# Substitutions in a nanobody designed against a GIY-YIG nuclease

The target is a GIY-YIG nuclease family protein from an unclassified Mesorhizobium.

Target sequence: MRFYEYVYFIKPVGMDGPVKIGCTIDVQKRLRELEKSSPMQLEVAAFVRGGLGLERKLHAYFQASHSHGEWFHRSIALAHLIEKLRNGVAISDAIDLSGVKILRSGVLAASVRELRPDLFEVA

Starting nanobody, numbered sequentially along the chain: EVQLVESGGGVVQPGGSLRLSCVASRIDDDSDIMAWYRQTPGNQRDWLATIGYTGFTLYADSVKGRFTVSRDNAKNTVYLQMNSLRPEDTALYYCRDQDNSYWGQGTLVTVSS

In silico complex, binder last:
């Protein structure tokens, strides 16, 4: 038996957002857990292999669209990422996280957000 | 490195069914996240379905309810059961390991009377 970590993108059924970006070893179990505390039905929009490091970089990258907890408003950039991942684009090709720096006490915004603010507008 | 071989394609009448197979040959690891795609001439490949090692599945809206992805981890094989086939399902069908950047040759499905 093998154990992999996955980064998931979960959203309410029938809605554009918000999107929860989290990490788990069992996507189905995590979805069921989240639904127990959610007023809305949820669905997995995408998932990829990756751990807490990838999750933290994604949280930093999308911080300008942050709503609360691990939930993010659906931005053009986030919608684009999800679509690429659903089409089988590897995470390293789907999004450039090289500009994201995670400090011991905090997180810096990715430089792409500063150059392309249109990609981070709520869609 | 994972090598993938698709099979099970053929000619079927509208309303018919086919079951595609994707055999992964890998000596040191099982394939984890596997997905099915199809491509028609002049178009990009379309994602159809994804299955994780533990059996969790996602489907594109265009095939939900008609196609079912499954896997047999003991055989390193992923299946695509296609029901209620329509002429627009005619395409070259591919499977892919999410960690593998290569596409195989695919298996051709033709839906015609």

Every structure and binding outcome here is a computed prediction, and nothing has been measured.

## Round 1: D29→R + L58→D + D99→V

D29→R + L58→D + D99→V is predicted to be strongly deleterious and is discarded. In the starting binder, L58 rests against target V44 and F47, D99 forms a salt bridge with target R49, and D29 has no stable partner. The variant cannot be placed reliably. Burying a charge on that hydrophobic pair is a plausible cost, though no substitution is isolated.

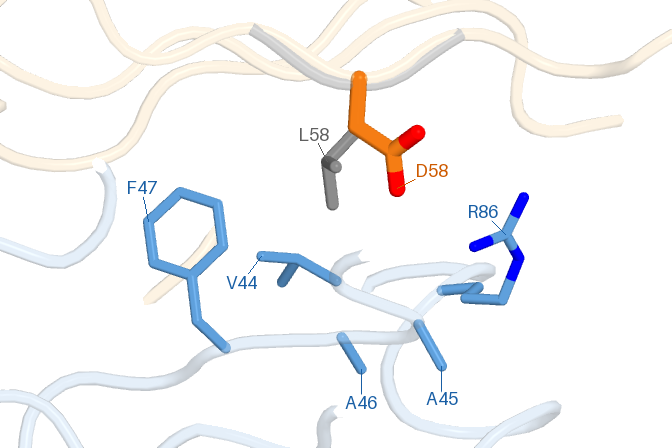
L58→D overlaid on the earlier pose near target V44 and F47, with the old side chain gray, the new one orange and target residues blue. The close-ups each come from a single predicted structure, whose polar contacts are dashed; the description keeps to bonds found in a majority of the models.

## Round 2: G52→L + L58→W + Y59→E

With G52→L + L58→W + Y59→E, predicted binding is reduced, so the starting design stays. Binder G52 originally grazes target F47, and Y59 grazes target R86. Enlarging positions 52 and 58 together may crowd F47, but there is no dependable model to confirm it.

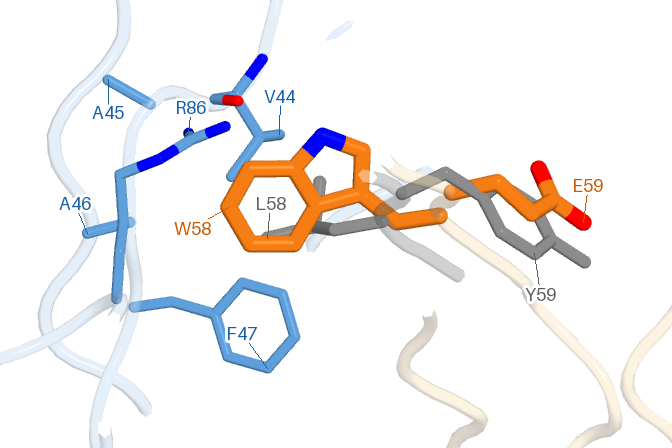
L58→W and Y59→E near target V44, F47 and R86.

## Round 3: D30→K + L58→F

D30→K + L58→F is predicted to be very harmful and is dropped. Binder D30 lies against target R2, where lysine could be repelled, and a rigid ring at 58 may fit poorly in leucine's place. Both ideas are tentative because the variant's pose is uncertain.

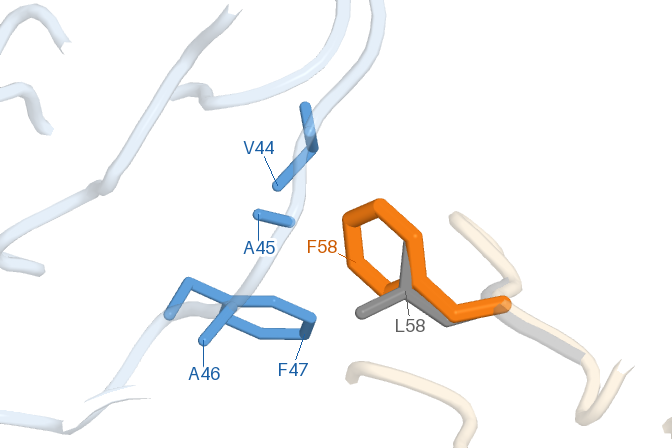
L58→F overlaid on the earlier pose beside target V44 and F47.

## Round 4: D30→S + Q98→Y

Predicted binding is sharply reduced by D30→S + Q98→Y, and neither is kept. Binder Q98 hydrogen-bonds to the target backbone at F47 and R49 and touches V48. Tyrosine probably cannot reproduce the amide's geometry, while serine removes a negative charge near target R2. No convincing complex emerges to separate these effects.

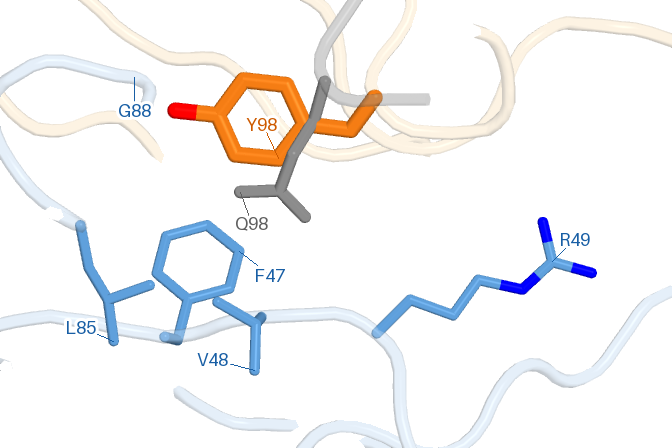
Q98→Y near target F47, V48 and R49.

## Round 5: L58→I

L58→I is predicted to be strongly beneficial and becomes the running best. Isoleucine touches target V44 and F47 just as leucine does, while binder Y37 loses a hydrogen bond to the backbone of target N87. These contacts do not explain the gain. Isoleucine branches nearer the backbone, which may steady the local strand or fit the patch more closely.

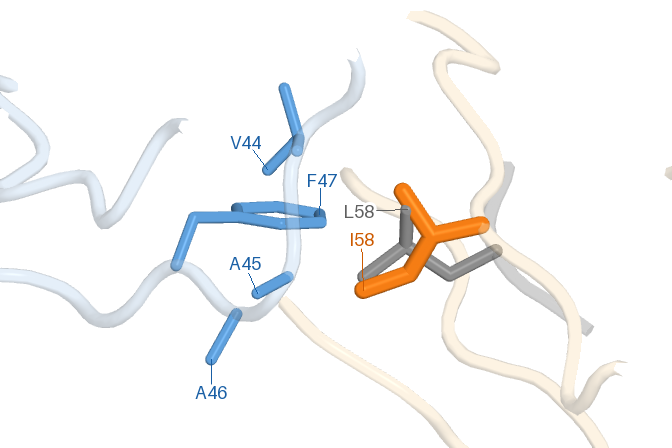
L58→I beside target V44 and F47.

## Round 6: F56→S

F56→S is predicted to be very harmful, so F56 stays. Its ring in the binder's CDR2 spans target V27, Q28, L31, V44 and F47, bridging a helix and a strand. Serine retains V27 and F47 and hydrogen-bonds to the Q28 backbone, but loses L31 and V44. New polar contacts apparently cannot replace that hydrophobic coverage.

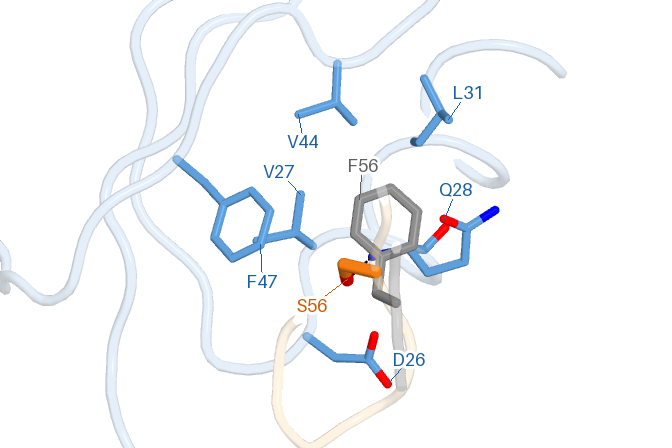
F56→S among target V27, Q28, L31, V44 and F47.

## Round 7: Y53→S

Y53→S reduces predicted binding and is not retained. Binder Y53 leans on target R2, whereas serine forms a hydrogen bond with target Y6. The ring's broad surface may be worth more than that bond, since polar groups must give up bonds to water to pair with each other.

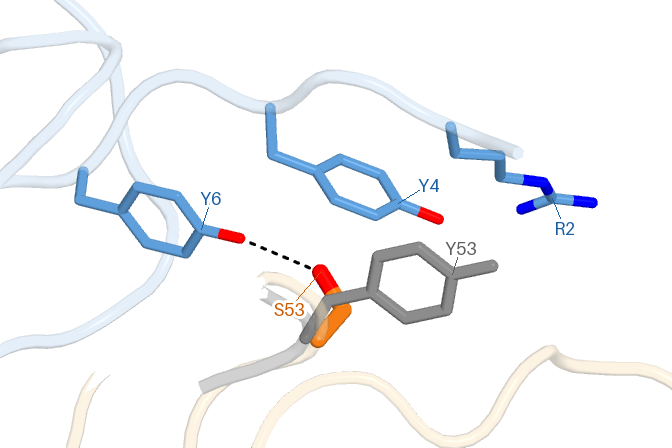
Y53→S near target R2, Y4 and Y6.

## Round 8: D32→Y + G52→V + F56→Y

The combination D32→Y + G52→V + F56→Y is predicted to be strongly deleterious and is discarded. Binder D32 touches target Y4, hydrogen-bonds to Y6 and pairs with R49, a salt bridge that tyrosine cannot make. Valine adds bulk near target F47, and Y56 brings a hydroxyl to a largely nonpolar patch. Without a reliable pose, the cause stays open.

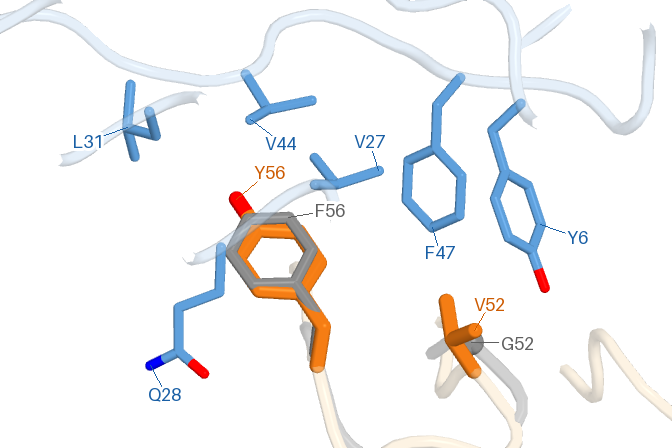
F56→Y and G52→V near target Y6, V27, L31 and F47.

## Round 9: D32→L + F56→P

With D32→L + F56→P, predicted binding is greatly reduced, and the running best stands. Binder L32 still touches target Y4 and R49 and bonds to Y6 through its backbone, but the salt bridge is gone. Binder P56 misses target L31 and V44, as serine does in round 6. Either loss could contribute.

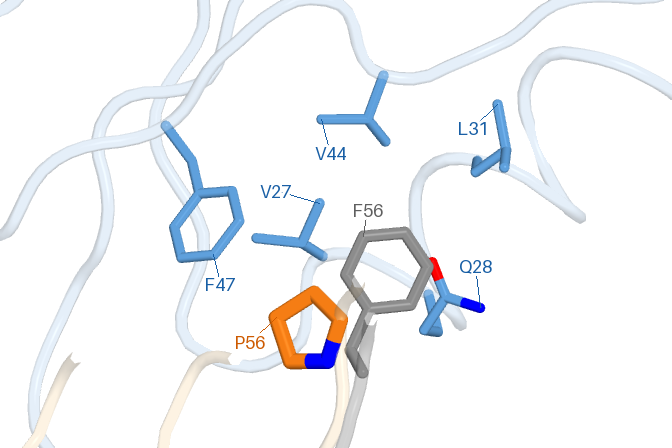
F56→P among target V27, Q28, L31, V44 and F47.

## Round 10: I33→V + I58→L

I33→V + I58→L is predicted to be very harmful, so both isoleucines stay. The pair undoes round 5 and shortens binder I33, which sits against target Y6, F47 and V48. The variant differs from the starting design only at 33 yet cannot be placed reliably, suggesting that the extra methyl group matters too.

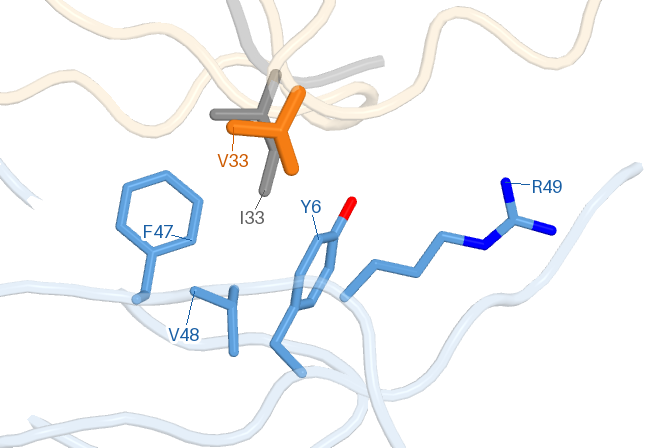
I33→V beside target Y6, F47 and V48.

## Round 11: Y53→F + R96→D

Predicted binding is reduced by Y53→F + R96→D, which is dropped. The ring at binder 53 shifts from target R2 to Y4. Binder R96 hydrogen-bonds to the backbone of target G88, which the shorter aspartate scarcely reaches, and binder D99 loses its salt bridge to target R49. Arginine's reach and donor groups may be missed, though the substitutions are not separated.

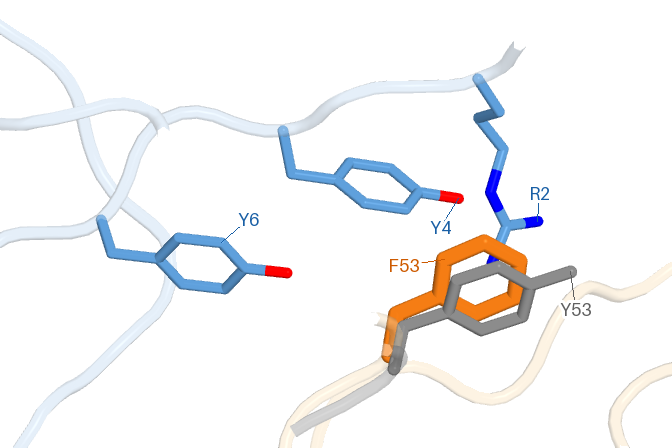
Y53→F near target R2, Y4 and Y6.

## Round 12: D99→A

D99→A is predicted to be roughly neutral and is not carried forward. Alanine gives up the salt bridge to target R49 and finds no lasting contact. That bridge therefore seems dispensable, perhaps because water solvates the two charges about as well as they stabilize each other.

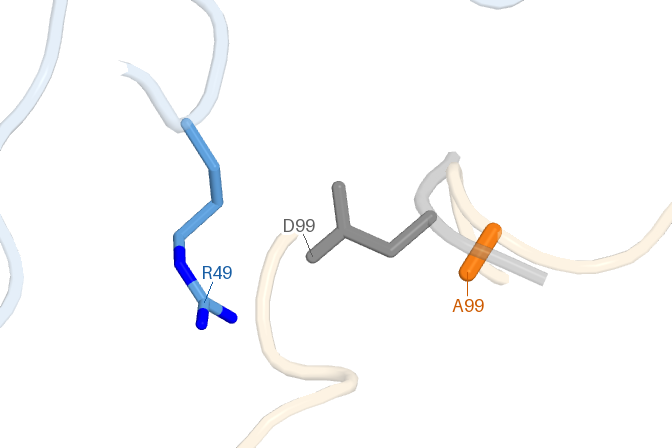
D99→A beside target R49.

## Round 13: Y53→K + R96→I

Y53→K + R96→I is predicted to be strongly deleterious and is discarded. Binder K53 touches target Y4 but brings positive charge close to R2, and binder I96 cannot maintain the hydrogen bond to target G88. Binder D32 and D99 also lose their salt bridges to target R49. Repulsion and lost polar contacts may add together.

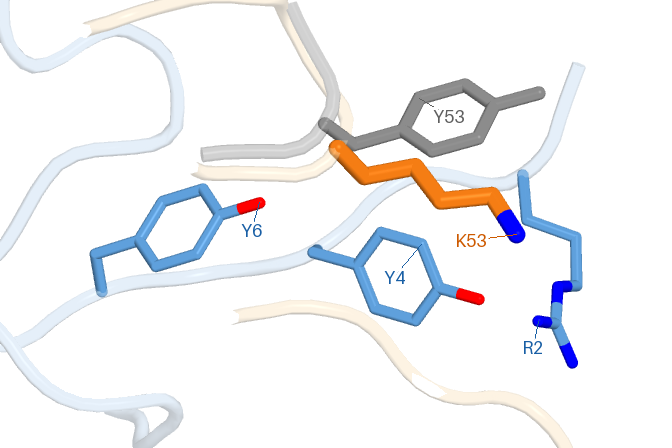
Y53→K near target R2, Y4 and Y6.

## Round 14: T50→F + D99→S

With T50→F + D99→S, predicted binding is improved, and both join the running best. Binder F50 keeps threonine's contact with target F47 and extends to R86, whose long side chain offers a ring useful packing surface. Binder S99 touches target R49, and binder D30 gains a hydrogen bond to target Y4. Given round 12, the ring is a plausible source of the gain, but it is not tested alone.

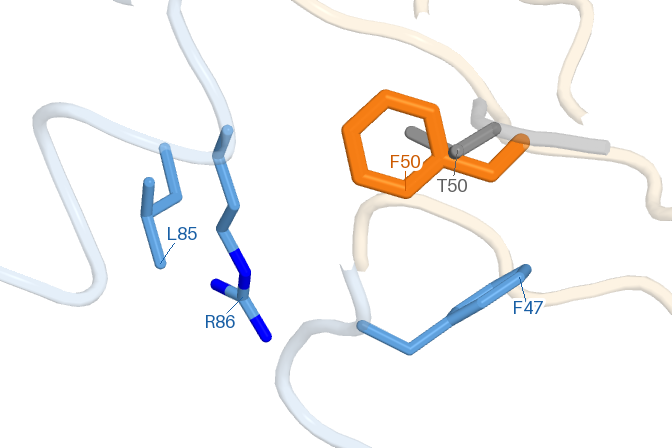
T50→F beside target F47, L85 and R86.

## Round 15: D30→M

D30→M is predicted to be very harmful, so the aspartate stays. Binder D30 now forms a salt bridge with target R2, a hydrogen bond with Y4 and a backbone hydrogen bond with R49. Methionine only brushes R2. Binder D32 also loses target Y6, and binder F56 loses target L31, suggesting that D30 helps position the wider interface.

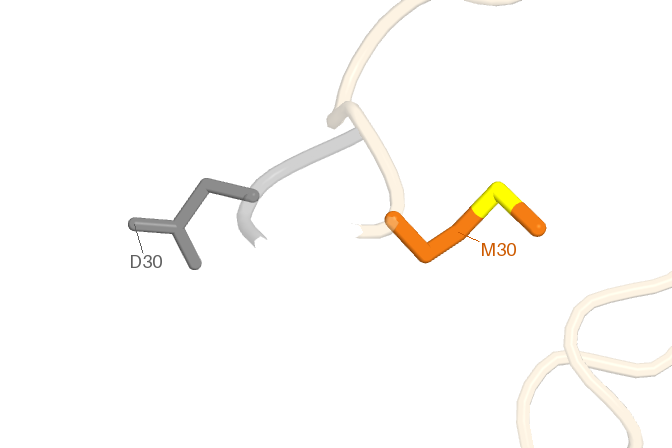
D30→M with the old binder overlaid on the new pose and no target residue near enough to draw.

## Round 16: D32→G + Y53→F + S99→T

D32→G + Y53→F + S99→T is predicted to be deleterious and is dropped. Binder G32 bonds to target Y6 through its backbone but loses the Y4 packing and the R49 salt bridge. Binder F53 touches target R2 and Y4, and T99 remains against target R49. Removing the aspartate is the most drastic change, though the other two may share the cost.

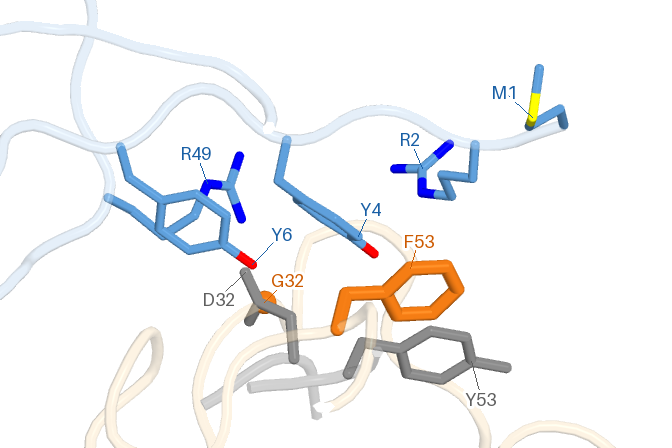
D32→G and Y53→F near target R2, Y4, Y6 and R49.

## Round 17: S31→H + G52→T + T54→E

S31→H + G52→T + T54→E is predicted to be helpful, and all three enter the running best. Binder T52 rests against target Y6 and F47, where glycine has almost no contact. Binder E54 newly touches and hydrogen-bonds to Y6, as does Y53 through a backbone bond, while D32 lets go of it. Position 31 has no stable partner before or after. Closer enclosure of target Y6 by CDR2 may explain the joint gain.

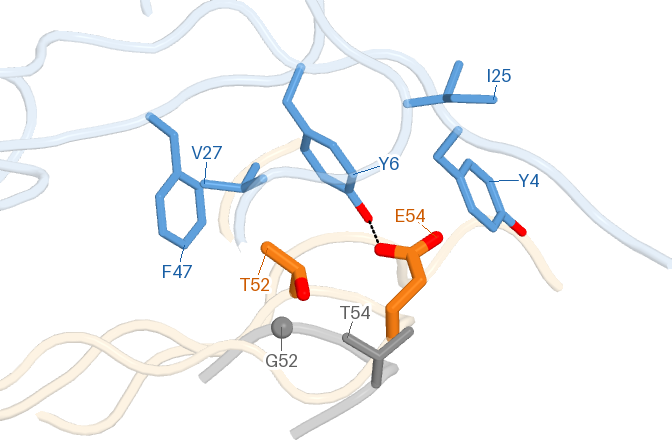
G52→T and T54→E near target Y4, Y6 and F47.

## Round 18: I33→N + F50→G + F56→I

Predicted binding is greatly reduced by I33→N + F50→G + F56→I, and none is kept. All three original binder residues touch target F47. Making one polar, removing another's side chain and shrinking the third probably dismantles that hydrophobic cluster, although the variant gives no trustworthy pose.

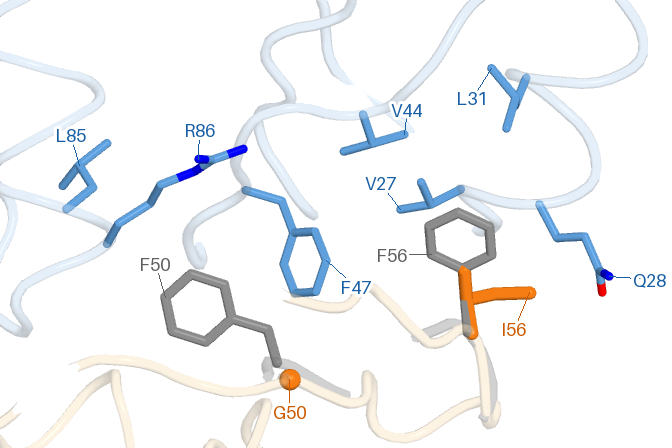
F56→I and F50→G overlaid on the earlier pose near target V27, L31, V44, F47 and R86.

## What this target wants from a binder

The best design comes from round 17 and carries S31→H + T50→F + G52→T + T54→E + L58→I + D99→S. Its interface is modelled confidently, and its predicted binding is greatly improved over the start.

Final sequence: EVQLVESGGGVVQPGGSLRLSCVASRIDDDHDIMAWYRQTPGNQRDWLAFITYEGFTIYADSVKGRFTVSRDNAKNTVYLQMNSLRPEDTALYYCRDQSNSYWGQGTLVTVSS

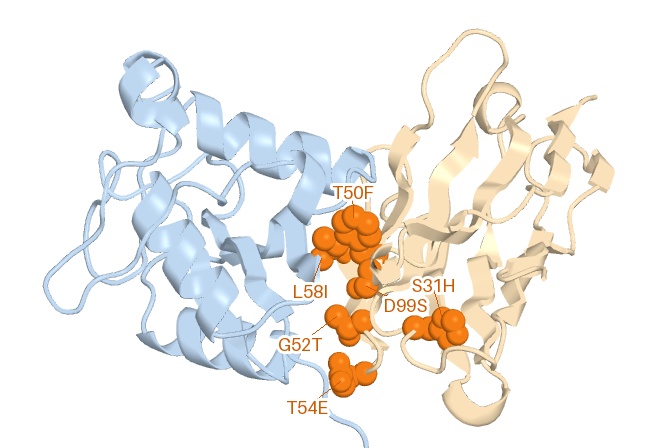
The final complex, with the target pale blue, the binder pale orange and side chains that differ from the start as orange spheres.

The predictions favor a hydrophobic cluster around target F47, built from binder I33, F50, F56 and I58. The clearest evidence is for phenylalanine over serine at 56 and isoleucine over leucine at 58. Support for F50, and for T52 and E54 around target Y6, comes from combined substitutions.

Beside this cluster, the predictions favor aspartates at binder 30 and 32, near target R2, Y4 and R49, and tyrosine at 53. Binder Y37 and R96 supply hydrogen bonds to the target backbone around G88, while position 99 appears not to need a charge.

The models argue against shrinking the cluster's side chains or making them polar, removing the acids at 30 and 32, shortening R96, and placing positive charge near target R2. Several of these cautions rest on combined substitutions, but the single changes at 53 and 56 agree that trading an aromatic ring for a serine hydrogen bond reduces predicted binding.